A redesigned antibody Fv against an NYN domain-containing protein

The target is an NYN domain-containing protein from Halothiobacillus, a genus of sulfur-oxidizing bacteria; the chain shown here may be one domain of it.

Target sequence: MIVQAVWVDLAALFDFQPDDKLVLFPDALDAFEQWRALELKVVGITADVRRYGSRLSSVFDETFVVIDRPLPQWRQMETWLDLAQEMAVSPEQIVFITSTPMLMSFARRAGLRTVGVLRDPHTMAVLDGYWVDSLTDIDWQDPRFFE

The binder is an antibody Fv, a heavy and a light variable domain, with residues marked H: and L: and numbered sequentially along each chain. Residues without a prefix belong to the target. Structures and binding outcomes alike are computed, and no laboratory measurement of affinity supports them.

Starting binder sequence: VH: EVQLVQSGAEVKKPGASVKVSCKASGYTFTDRYIYWVRQAPGQGLEWIGEITPLRGRTNFNEKFKSRATLTVDTSTSTAYLELSSLRSEDTAVYYCARSGGSGYWGQGTLVTVSS VL: DIQMTQSPSSLSASVGDRVTITCKASQNVGLWLAWFQQKPGKAPKGLIRSASYLESGVPSRFSGSGSGTDFTLTISSLQPEDFATYYCQQLSNRPYTFGQGTKVEIK

Predicted starting complex, target first:
Amino acid sequence: MIVQAVWVDLAALFDFQPDDKLVLFPDALDAFEQWRALELKVVGITADVRRYGSRLSSVFDETFVVIDRPLPQWRQMETWLDLAQEMAVSPEQIVFITSTPMLMSFARRAGLRTVGVLRDPHTMAVLDGYWVDSLTDIDWQDPRFFE
Amino acid sequence: EVQLVQSGAEVKKPGASVKVSCKASGYTFTDRYIYWVRQAPGQGLEWIGEITPLRGRTNFNEKFKSRATLTVDTSTSTAYLELSSLRSEDTAVYYCARSGGSGYWGQGTLVTVSS
Amino acid sequence: DIQMTQSPSSLSASVGDRVTITCKASQNVGLWLAWFQQKPGKAPKGLIRSASYLESGVPSRFSGSGSGTDFTLTISSLQPEDFATYYCQQLSNRPYTFGQGTKVEIK
């Protein structure tokens, strides 16, 4: 498998409840275990790590690296490329997972492989690219990950 | 409060087996990996392997893979390391540790292998 | 296996000193590096994860830096409770190997 890393939008892992309750989506821990079983480097990305507080370290282990950059920086191709270089991976060795079509398009323009996860049924009127209902539905044997 | 409490010290002869227990409390046991690490007297730390309590999946340092067994009992929130075909160089303190968050290690279990 | 080499193996320092410990990986481990403190007769305690992320409850005088193959743990003003052995660990590739340790002793 050419893919060596999973970069995941933290918003795809945590469900922000109406009463400010922060809950992990049911598929998140199983997915993380699957990614580690595939020996993938796992990186969580966010525009504001303060939204998650201590929940990140209380839920994910030391192999989960978190990168926090202001939202305007994620719009810039250089942000993705510079981070990939810092981690000694090329963009095509990364699968970026997000529930946000805009972030998906930014990563794709930087040359990352991308997968969308459906988290809000009302925002999915027009979808382009590879989308799944659950993080555990990603087919890691798909030929697009082996080239 | 997160706690990992290990079984007591063991003295074994070469060729025997040992089973060390690690009882977890203060968190949802199936949410985290359990790591096993050992430390020979006066030496550094050596990663033995890990287990995911949710599904029982294991990964081992190849050095131990043929002799080590990691298991869990989710009904008692307890992890186990069994090491067989013991040798004198297996004399060490064996630690369990919960993944994530600092300072969540068991107190250690001294295993002494002597003829 | 990835070898982790710490420098120095031991050092003597006084309360208030700035202490720097380095850790070098035999291959690129990105940001996947943790630092641990161990006092005699005790289990190790995590200090830093992800090369520079300070664990909860760890005093701010501890800091970590580096990426790739070269990493540094710094104690900005050494305190009496900081005399211990320090270990780095890479978490990039199994087996998750440790450095040989650096003993920080009172001068």

The site combines three surfaces. Helical residues Leu29, Asp30, Glu33 and Arg36 face mainly the heavy chain. A loop from Phe60 to Thr63, with neighboring Ser57 to Val59, lies between the chains. Strand residues Lys41, Val43 and Val65 face the light chain. The site is therefore partly charged, partly nonpolar, and rich in exposed backbone. Each round below applies its substitutions to the reference, the best design so far, which at first is the starting binder.

1. Round 1 combines H:Tyr33→Asn in the first heavy loop, H:Arg55→Leu in the second and L:Ser50→Ala in the second light loop. In simulations of the complex, this variant is predicted to bind far less favorably than the reference, which stays unchanged. In the reference, H:Tyr33 packs against Arg36, H:Arg55 forms a salt bridge with Asp30, and L:Ser50 rests on Val65. The variant has no reliable modelled placement, so its new contacts cannot be read. One plausible contributor is leucine's lack of charge opposite Asp30, but the three changes are not separated.

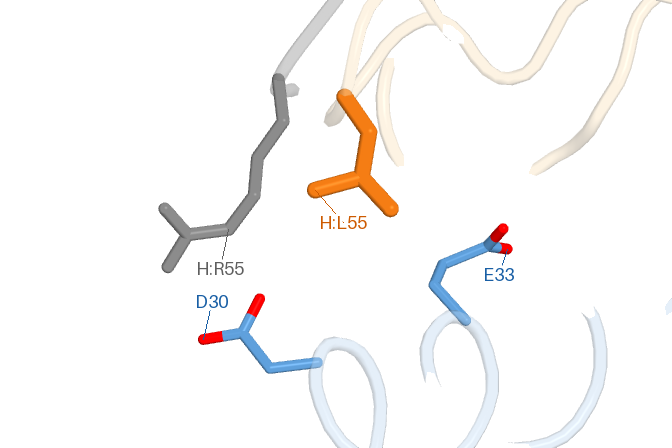
Close-up of H:Arg55→Leu, with the old side chain in gray, the new one in orange and target residues Asp30 and Glu33 in blue. These views use one predicted model apiece and draw its polar contacts as dashes; the text follows the consensus of the predictions, so the two can differ.

2. Round 2 places two serines in the first heavy loop, H:Asp31→Ser and H:Arg32→Ser. For this pair, the binder is predicted to hold the target about as tightly as the reference, which is retained. H:Asp31 packs on Leu29, while the side chain of H:Arg32 hydrogen-bonds to the backbone of Ser58 and Val59. H:Ser31 only grazes Leu29 and Val59, and H:Ser32 makes no lasting contact. However, H:Arg98 now hydrogen-bonds to the backbone of Ser58 and packs there, which may compensate for the loss.

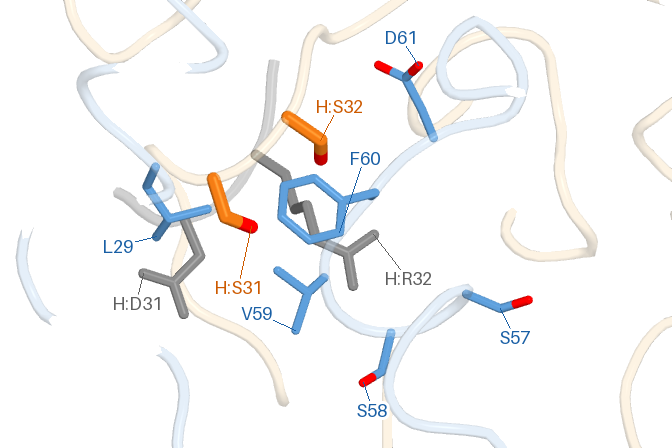
Close-up of H:Arg32→Ser and H:Asp31→Ser, with target residues Leu29, Ser57, Ser58, Val59, Phe60 and Asp61.

3. Round 3 joins H:Asp31→Tyr, again in the first heavy loop, with L:Ser92→Ala in the third light loop. With both in place, the binder appears, by prediction, to underperform the reference, which carries over. The listed contacts do not explain this. H:Tyr31 still packs on Leu29, and L:Ala92 keeps the hydrogen bond from its own backbone to Lys41. H:Arg32 even gains a hydrogen bond to the backbone of Ser57, and H:Arg57 packs on Glu33.

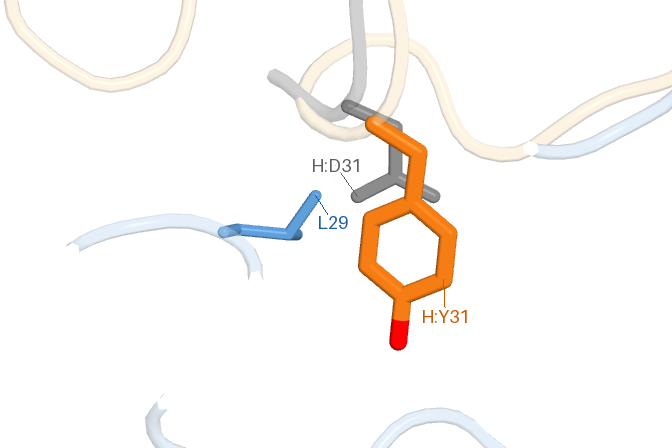
Close-up of H:Asp31→Tyr, with target residue Leu29.

4. Round 4 brings together H:Asp31→Ser, L:Trp32→Phe in the first light loop and L:Ser92→Asp. In the presence of all three, predicted binding to the target appears greatly diminished, and the reference stands. L:Trp32 packs across Lys41, Val43, Thr63 and Val65, and its side chain hydrogen-bonds to the backbone of Thr63. Phenylalanine is aromatic but cannot form that hydrogen bond, a possible part of the loss. The model does not settle on a dependable arrangement, so the contributions of the three remain unresolved.

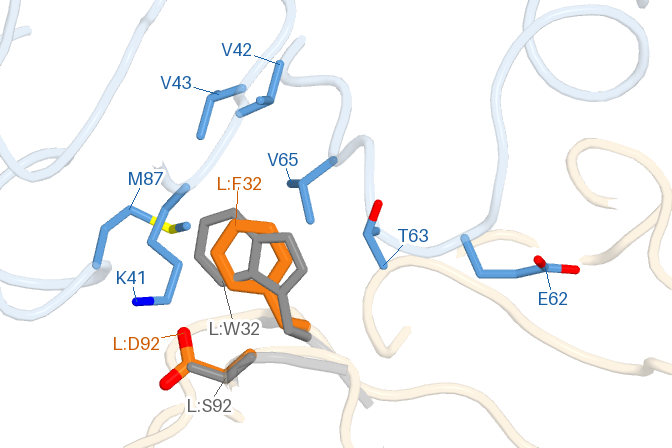
Close-up of L:Trp32→Phe and L:Ser92→Asp, with target residues Lys41, Val42, Val43, Glu62, Thr63, Val65 and Met87.

5. Round 5 pairs H:Tyr33→Arg with H:Ser99→Thr in the third heavy loop. The variant's predicted affinity is lower than that of the reference, which is kept. H:Arg33 gains a salt bridge with Asp61 and a hydrogen bond to Thr63, but it also sits beside the like-charged Arg36. Arg36 meanwhile loses its salt bridge with H:Glu50 and its hydrogen bond with L:Tyr96. Crowding positive charge around Arg36 probably offsets the new contacts. H:Thr99 packs on Asp61 much as serine does.

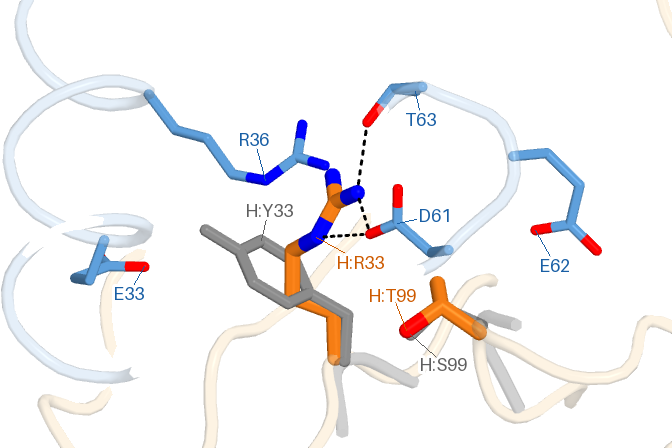
Close-up of H:Tyr33→Arg and H:Ser99→Thr, with target residues Glu33, Arg36, Asp61, Glu62 and Thr63.

6. Round 6 alters the second heavy loop twice, with H:Thr52→Glu and H:Leu54→His. In simulations of the complex, this variant is predicted to bind about as favorably as the reference, which remains in use. H:Glu52 still packs on Glu33, now with like charges close together. H:Leu54 has only slight contact with Asp30 and Glu33, and H:His54 has none that lasts. H:Ser99 gains a hydrogen bond to Asp61, while H:Arg32 no longer packs on Ser58 and L:Tyr96 loses its hydrogen bond to Arg36. These gains and losses may roughly balance.

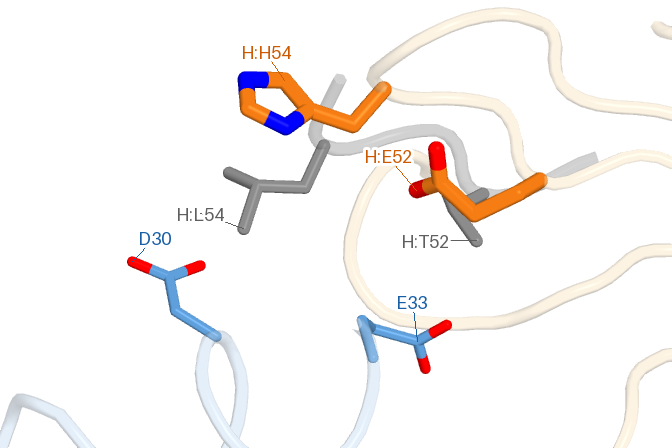
Close-up of H:Thr52→Glu and H:Leu54→His, with target residues Asp30 and Glu33.

7. Round 7 comprises H:Gly100→His in the third heavy loop, L:Trp32→Met and L:Arg49→Ala, the last in the light-chain framework. For this trio, the binder is predicted to hold the target much more loosely, and the reference does not change. H:Gly100 hydrogen-bonds through its own backbone to Glu62. The side chain of L:Arg49 hydrogen-bonds to the backbone of Phe60 and Asp61, and L:Trp32 spans the neighboring strands. Alanine cannot replace the arginine's hydrogen bonds, which may contribute, but the variant's pose is too uncertain to apportion the loss.

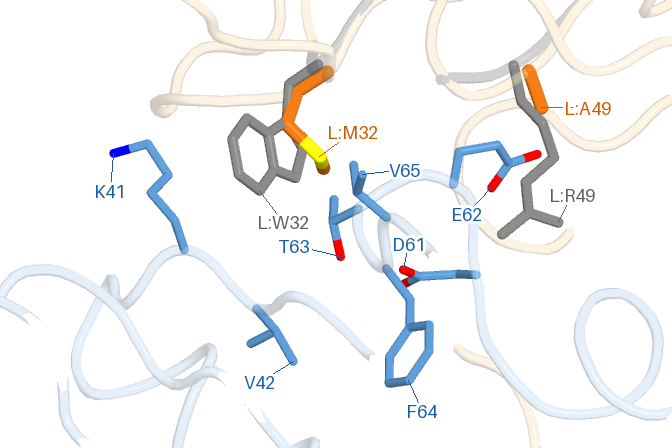
Close-up of L:Trp32→Met and L:Arg49→Ala, the variant laid onto the earlier design's pose, with target residues Lys41, Val42, Asp61, Glu62, Thr63, Phe64 and Val65.

8. Round 8 couples H:Arg32→Tyr with L:Leu31→Phe in the first light loop. With both in place, the binder is predicted to outbind the reference, and this variant becomes the new reference. L:Leu31 packs on Val65 alone, whereas L:Phe31 reaches Val65, Ile67, Leu83, Glu86 and Met87. The larger aromatic ring probably covers more of this largely nonpolar patch. H:Tyr32 keeps a side-chain hydrogen bond to the backbone of Ser58 and packs on Ser58 and Val59. Further hydrogen bonds appear from H:Arg98, H:Gly101 and L:Ser50, so the gain cannot be assigned to one substitution.

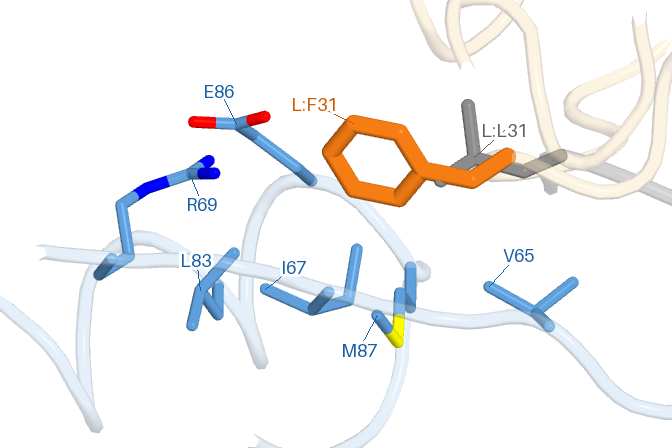
Close-up of L:Leu31→Phe, with target residues Val65, Ile67, Arg69, Leu83, Glu86 and Met87.

9. Round 9 introduces H:Arg98→Gln in the third heavy loop, with L:Ser92→Asp and L:Tyr96→Gln in the third light loop. In the presence of these substitutions, predicted binding appears greatly diminished, and the reference holds. The side chain of H:Arg98 hydrogen-bonds to the backbone of Ser58. L:Tyr96 hydrogen-bonds to Arg36 and packs on Thr63, while L:Ser92 is only marginally in contact with Lys41. Glutamine is polar but lacks tyrosine's aromatic ring, which may weaken the packing. No trustworthy pose emerges to test that idea.

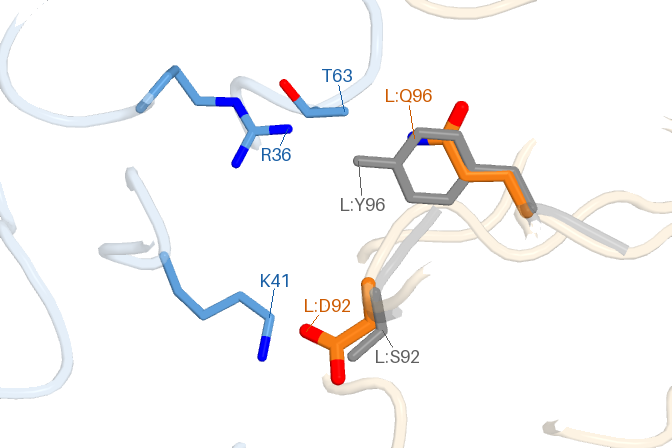
Close-up of L:Ser92→Asp and L:Tyr96→Gln, the variant laid onto the earlier design's pose, with target residues Arg36, Lys41 and Thr63.

10. Round 10 makes two light-chain changes, L:Arg49→Lys and L:Arg94→His. The variant's predicted affinity is far lower than that of the reference, which is not replaced. L:Arg49 hydrogen-bonds to the backbone of Phe60, Asp61 and Phe64 and packs on Glu62. L:Arg94 forms a salt bridge with Glu39 but also lies near Arg36. Lysine keeps the positive charge but has fewer hydrogen-bonding groups than arginine, so charge alone may not suffice at position 49. The variant's placement is uncertain, and the histidine may share responsibility.

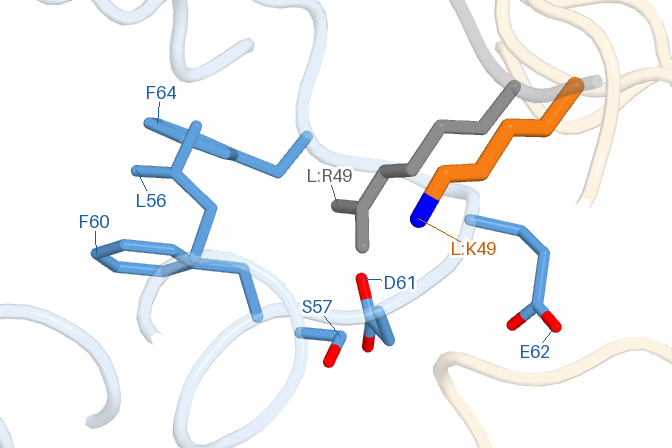
Close-up of L:Arg49→Lys, with target residues Leu56, Ser57, Phe60, Asp61, Glu62 and Phe64.

11. Round 11 unites H:Gly100→Ser, L:Arg49→Gly and L:Ser92→Leu. In simulations of the complex, this variant is predicted to bind far less favorably than the reference, which persists. Glycine at L:49 has no side chain with which to hydrogen-bond to the target loop, a likely contributor. H:Gly100, which bonds to Glu62 through its backbone, is altered at the same time, as is the weakly engaged L:Ser92. The modelled interface is not well enough defined to weigh the three.

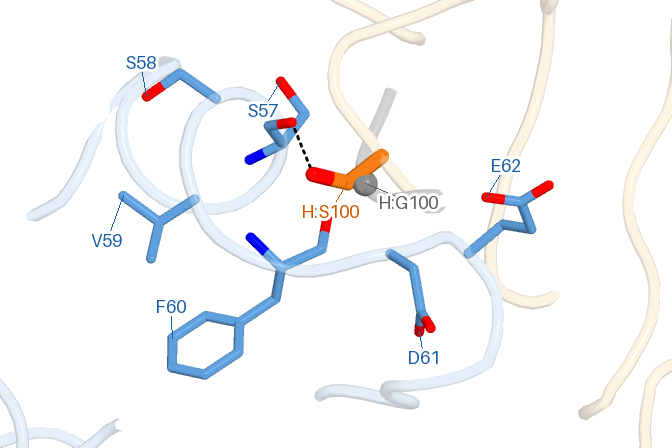
Close-up of H:Gly100→Ser, with target residues Ser57, Ser58, Val59, Phe60, Asp61 and Glu62.

12. Round 12 changes the third heavy loop alone, with H:Arg98→Tyr and H:Gly100→Ser. For this pair, the binder is predicted to hold the target much more loosely, and the reference is retained. H:Tyr98 loses the arginine's hydrogen bond to the backbone of Ser58 and finds no stable partner. H:Ser100 makes only faint contact with Ser57 and Glu62, without glycine's backbone hydrogen bond. L:Arg49 also stops packing on Glu62, and L:Tyr53 on Val49. The lost polar contacts probably matter, though the two substitutions are not isolated.

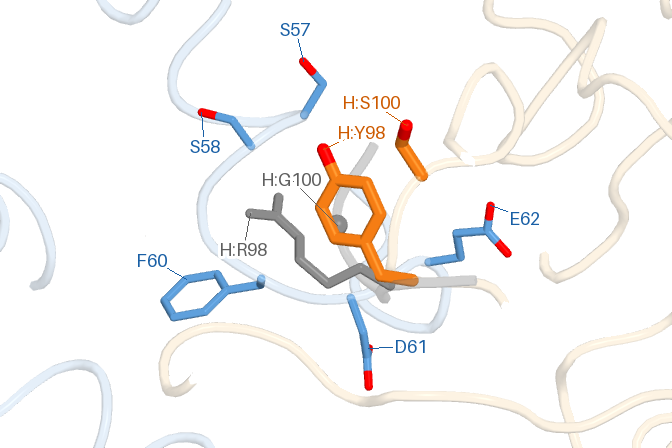
Close-up of H:Gly100→Ser and H:Arg98→Tyr, with target residues Ser57, Ser58, Phe60, Asp61 and Glu62.

13. Round 13 applies H:Tyr33→Glu, H:Gly100→Glu and L:Tyr96→Ser. With these in place, the binder is predicted to underperform the reference by a wide margin, and the reference remains. H:Tyr33 lies near Glu33, Arg36 and Asp61, and H:Gly100 bonds to Glu62. Two new glutamates thus enter a region already rich in acidic target residues, where repulsion is a reasonable inference. L:Ser96 also lacks the ring that packs on Thr63. The variant's own contacts are not reliably modelled.

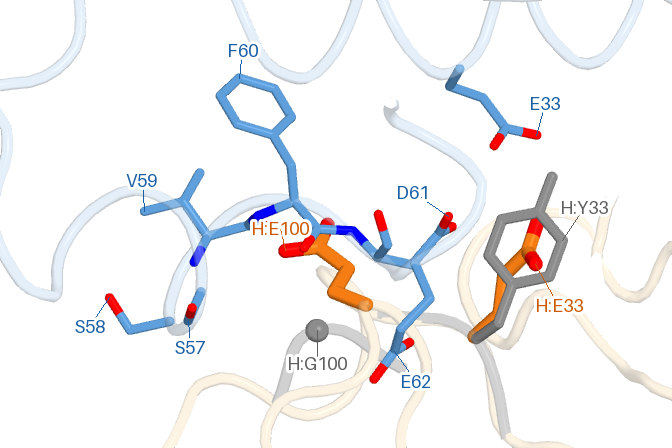
Close-up of H:Gly100→Glu and H:Tyr33→Glu, the variant laid onto the earlier design's pose, with target residues Glu33, Ser57, Ser58, Val59, Phe60, Asp61 and Glu62.

14. Round 14 rewrites three adjacent residues of the first heavy loop, H:Asp31→Ser, H:Tyr32→Lys and H:Tyr33→Leu. In the presence of this trio, predicted binding appears diminished, and the reference continues. H:Lys32 hydrogen-bonds to the backbone of Ser58 and Val59, and H:Leu33 packs on Arg36. Against this, H:Ser31 loses its hold on Leu29, H:Lys32 no longer packs as tyrosine does, and hydrogen bonds from H:Arg98 and L:Tyr53 disappear. Loss of aromatic surface may contribute to the decline.

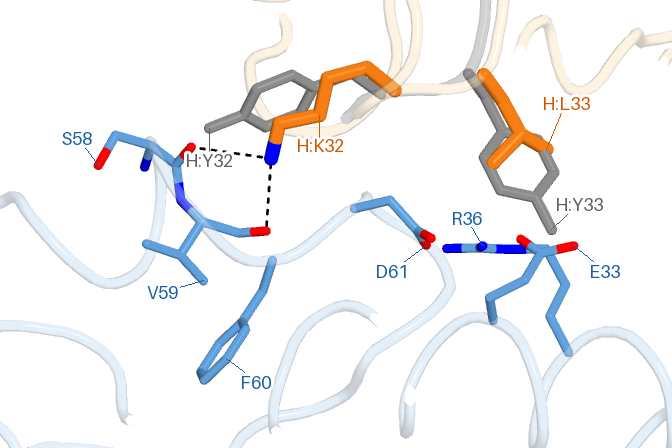
Close-up of H:Tyr32→Lys and H:Tyr33→Leu, with target residues Glu33, Arg36, Ser58, Val59, Phe60 and Asp61.

15. Round 15 links H:Thr52→His with H:Ser99→Tyr. The variant's predicted affinity is similar to that of the reference, which is kept. H:His52 packs on Glu33 more firmly than threonine, and H:Tyr99 stays against Asp61. In exchange, H:Tyr32 loses its hydrogen bond to, and packing on, Ser58, and H:Gly101 loses its backbone hydrogen bond to Glu62. The larger tyrosine may disturb its neighbors enough to cancel any benefit.

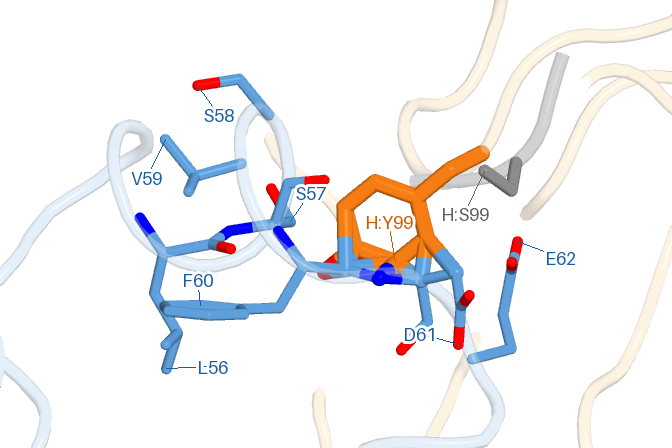
Close-up of H:Ser99→Tyr, with target residues Leu56, Ser57, Ser58, Val59, Phe60, Asp61 and Glu62.

16. Round 16 merges H:Ser99→Asn with L:Glu55→Phe and L:Ser56→Tyr in the second light loop. In simulations of the complex, this variant is predicted to bind more favorably than the reference, and it takes its place. The side chain of H:Asn99 hydrogen-bonds to the backbone of Ser58 and Val59 while still packing on Asp61. L:Phe55 packs on Glu62, where L:Glu55 had brought a like charge close, and L:Tyr56 packs on Ser54. Relief of that repulsion is a likely contributor. Some contacts are lost, including the hydrogen bonds from L:Glu55 to Ser57 and from H:Tyr32 to Ser58, and the individual contributions remain unknown.

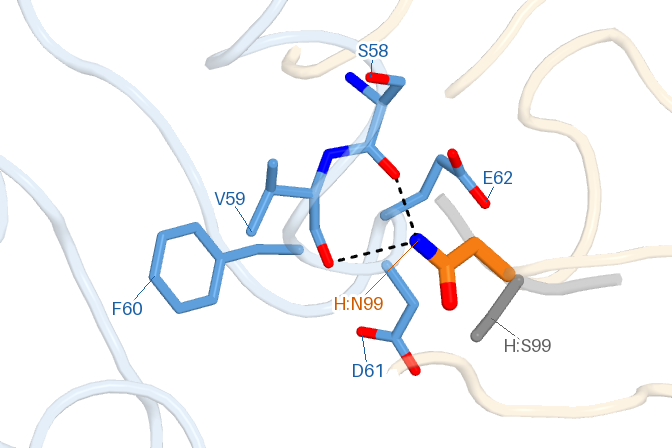
Close-up of H:Ser99→Asn, with target residues Ser58, Val59, Phe60, Asp61 and Glu62.

17. Round 17 combines H:Tyr32→Lys with L:Phe31→Leu. For this pair, the binder is predicted to hold the target much more loosely, and the reference is unchanged. H:Lys32 gains hydrogen bonds to the backbone of Ser58 and Val59 and still packs on Val59. L:Leu31, however, loses contact with Leu83 and Met87, and L:Arg49 loses its hydrogen bond to the backbone of Ser57. The smaller, non-aromatic side chain probably covers the nonpolar patch less well, although the lysine may also play a part.

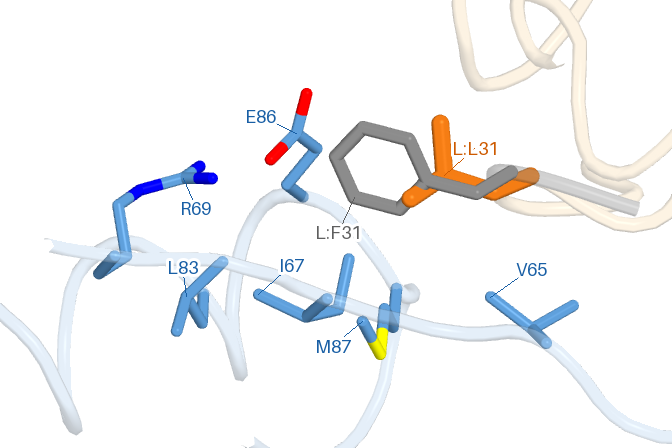
Close-up of L:Phe31→Leu, with target residues Val65, Ile67, Arg69, Leu83, Glu86 and Met87.

The best design overall is the variant from round 16. It differs from the starting binder by H:Arg32→Tyr, H:Ser99→Asn, L:Leu31→Phe, L:Glu55→Phe and L:Ser56→Tyr, and is predicted to bind far better than that binder.

Final binder sequence: VH: EVQLVQSGAEVKKPGASVKVSCKASGYTFTDYYIYWVRQAPGQGLEWIGEITPLRGRTNFNEKFKSRATLTVDTSTSTAYLELSSLRSEDTAVYYCARNGGSGYWGQGTLVTVSS VL: DIQMTQSPSSLSASVGDRVTITCKASQNVGFWLAWFQQKPGKAPKGLIRSASYLFYGVPSRFSGSGSGTDFTLTISSLQPEDFATYYCQQLSNRPYTFGQGTKVEIK

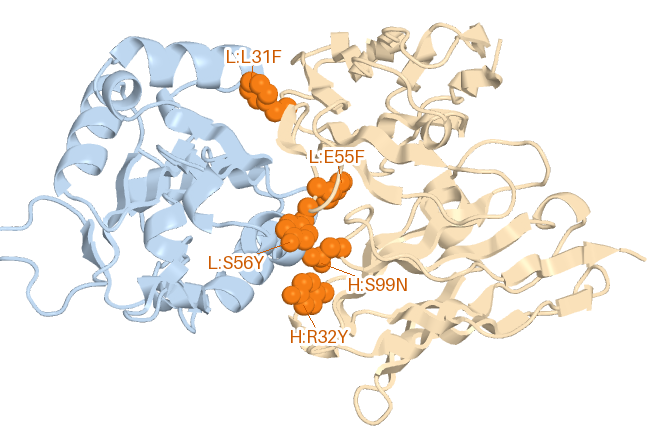
The whole final complex, with the target in pale blue, the binder in pale orange and the side chains that differ from the start as orange spheres.

Taken together, the predictions favor a binder that combines aromatic packing with hydrogen bonds to the target's exposed backbone. Every round changes at least two residues, so these lessons describe patterns rather than isolated effects. On the light chain, position 31 appears to want a large aromatic side chain over Val65, Ile67, Leu83 and Met87. Tryptophan at L:32 and tyrosine at L:96 are best kept, since each replacement tried falls in a much weaker predicted variant. Arginine at L:49 seems equally important for the loop from Ser57 to Phe64: alanine, lysine and glycine all accompany large predicted losses. At L:55, an uncharged aromatic beside Glu62 looks preferable to an acid.

On the heavy chain, the predictions favor tyrosine at H:33, arginine at H:98 and glycine at H:100, whose replacements all coincide with weaker predicted binding. Asparagine suits H:99, where it reaches the backbone of Ser58 and Val59. Tyrosine at H:32 belongs to the best design, whereas lysine there appears only in variants predicted to be weaker, despite its hydrogen bonds. Position H:52 is more forgiving, as glutamate and histidine both occur in variants predicted to match their reference. The salt bridge between H:Arg55 and Asp30 is worth preserving, although the only evidence is a round with three changes. What to avoid, on these predictions, is extra negative charge near Glu33, Asp61 and Glu62, extra positive charge near Arg36, and any side chain at H:100.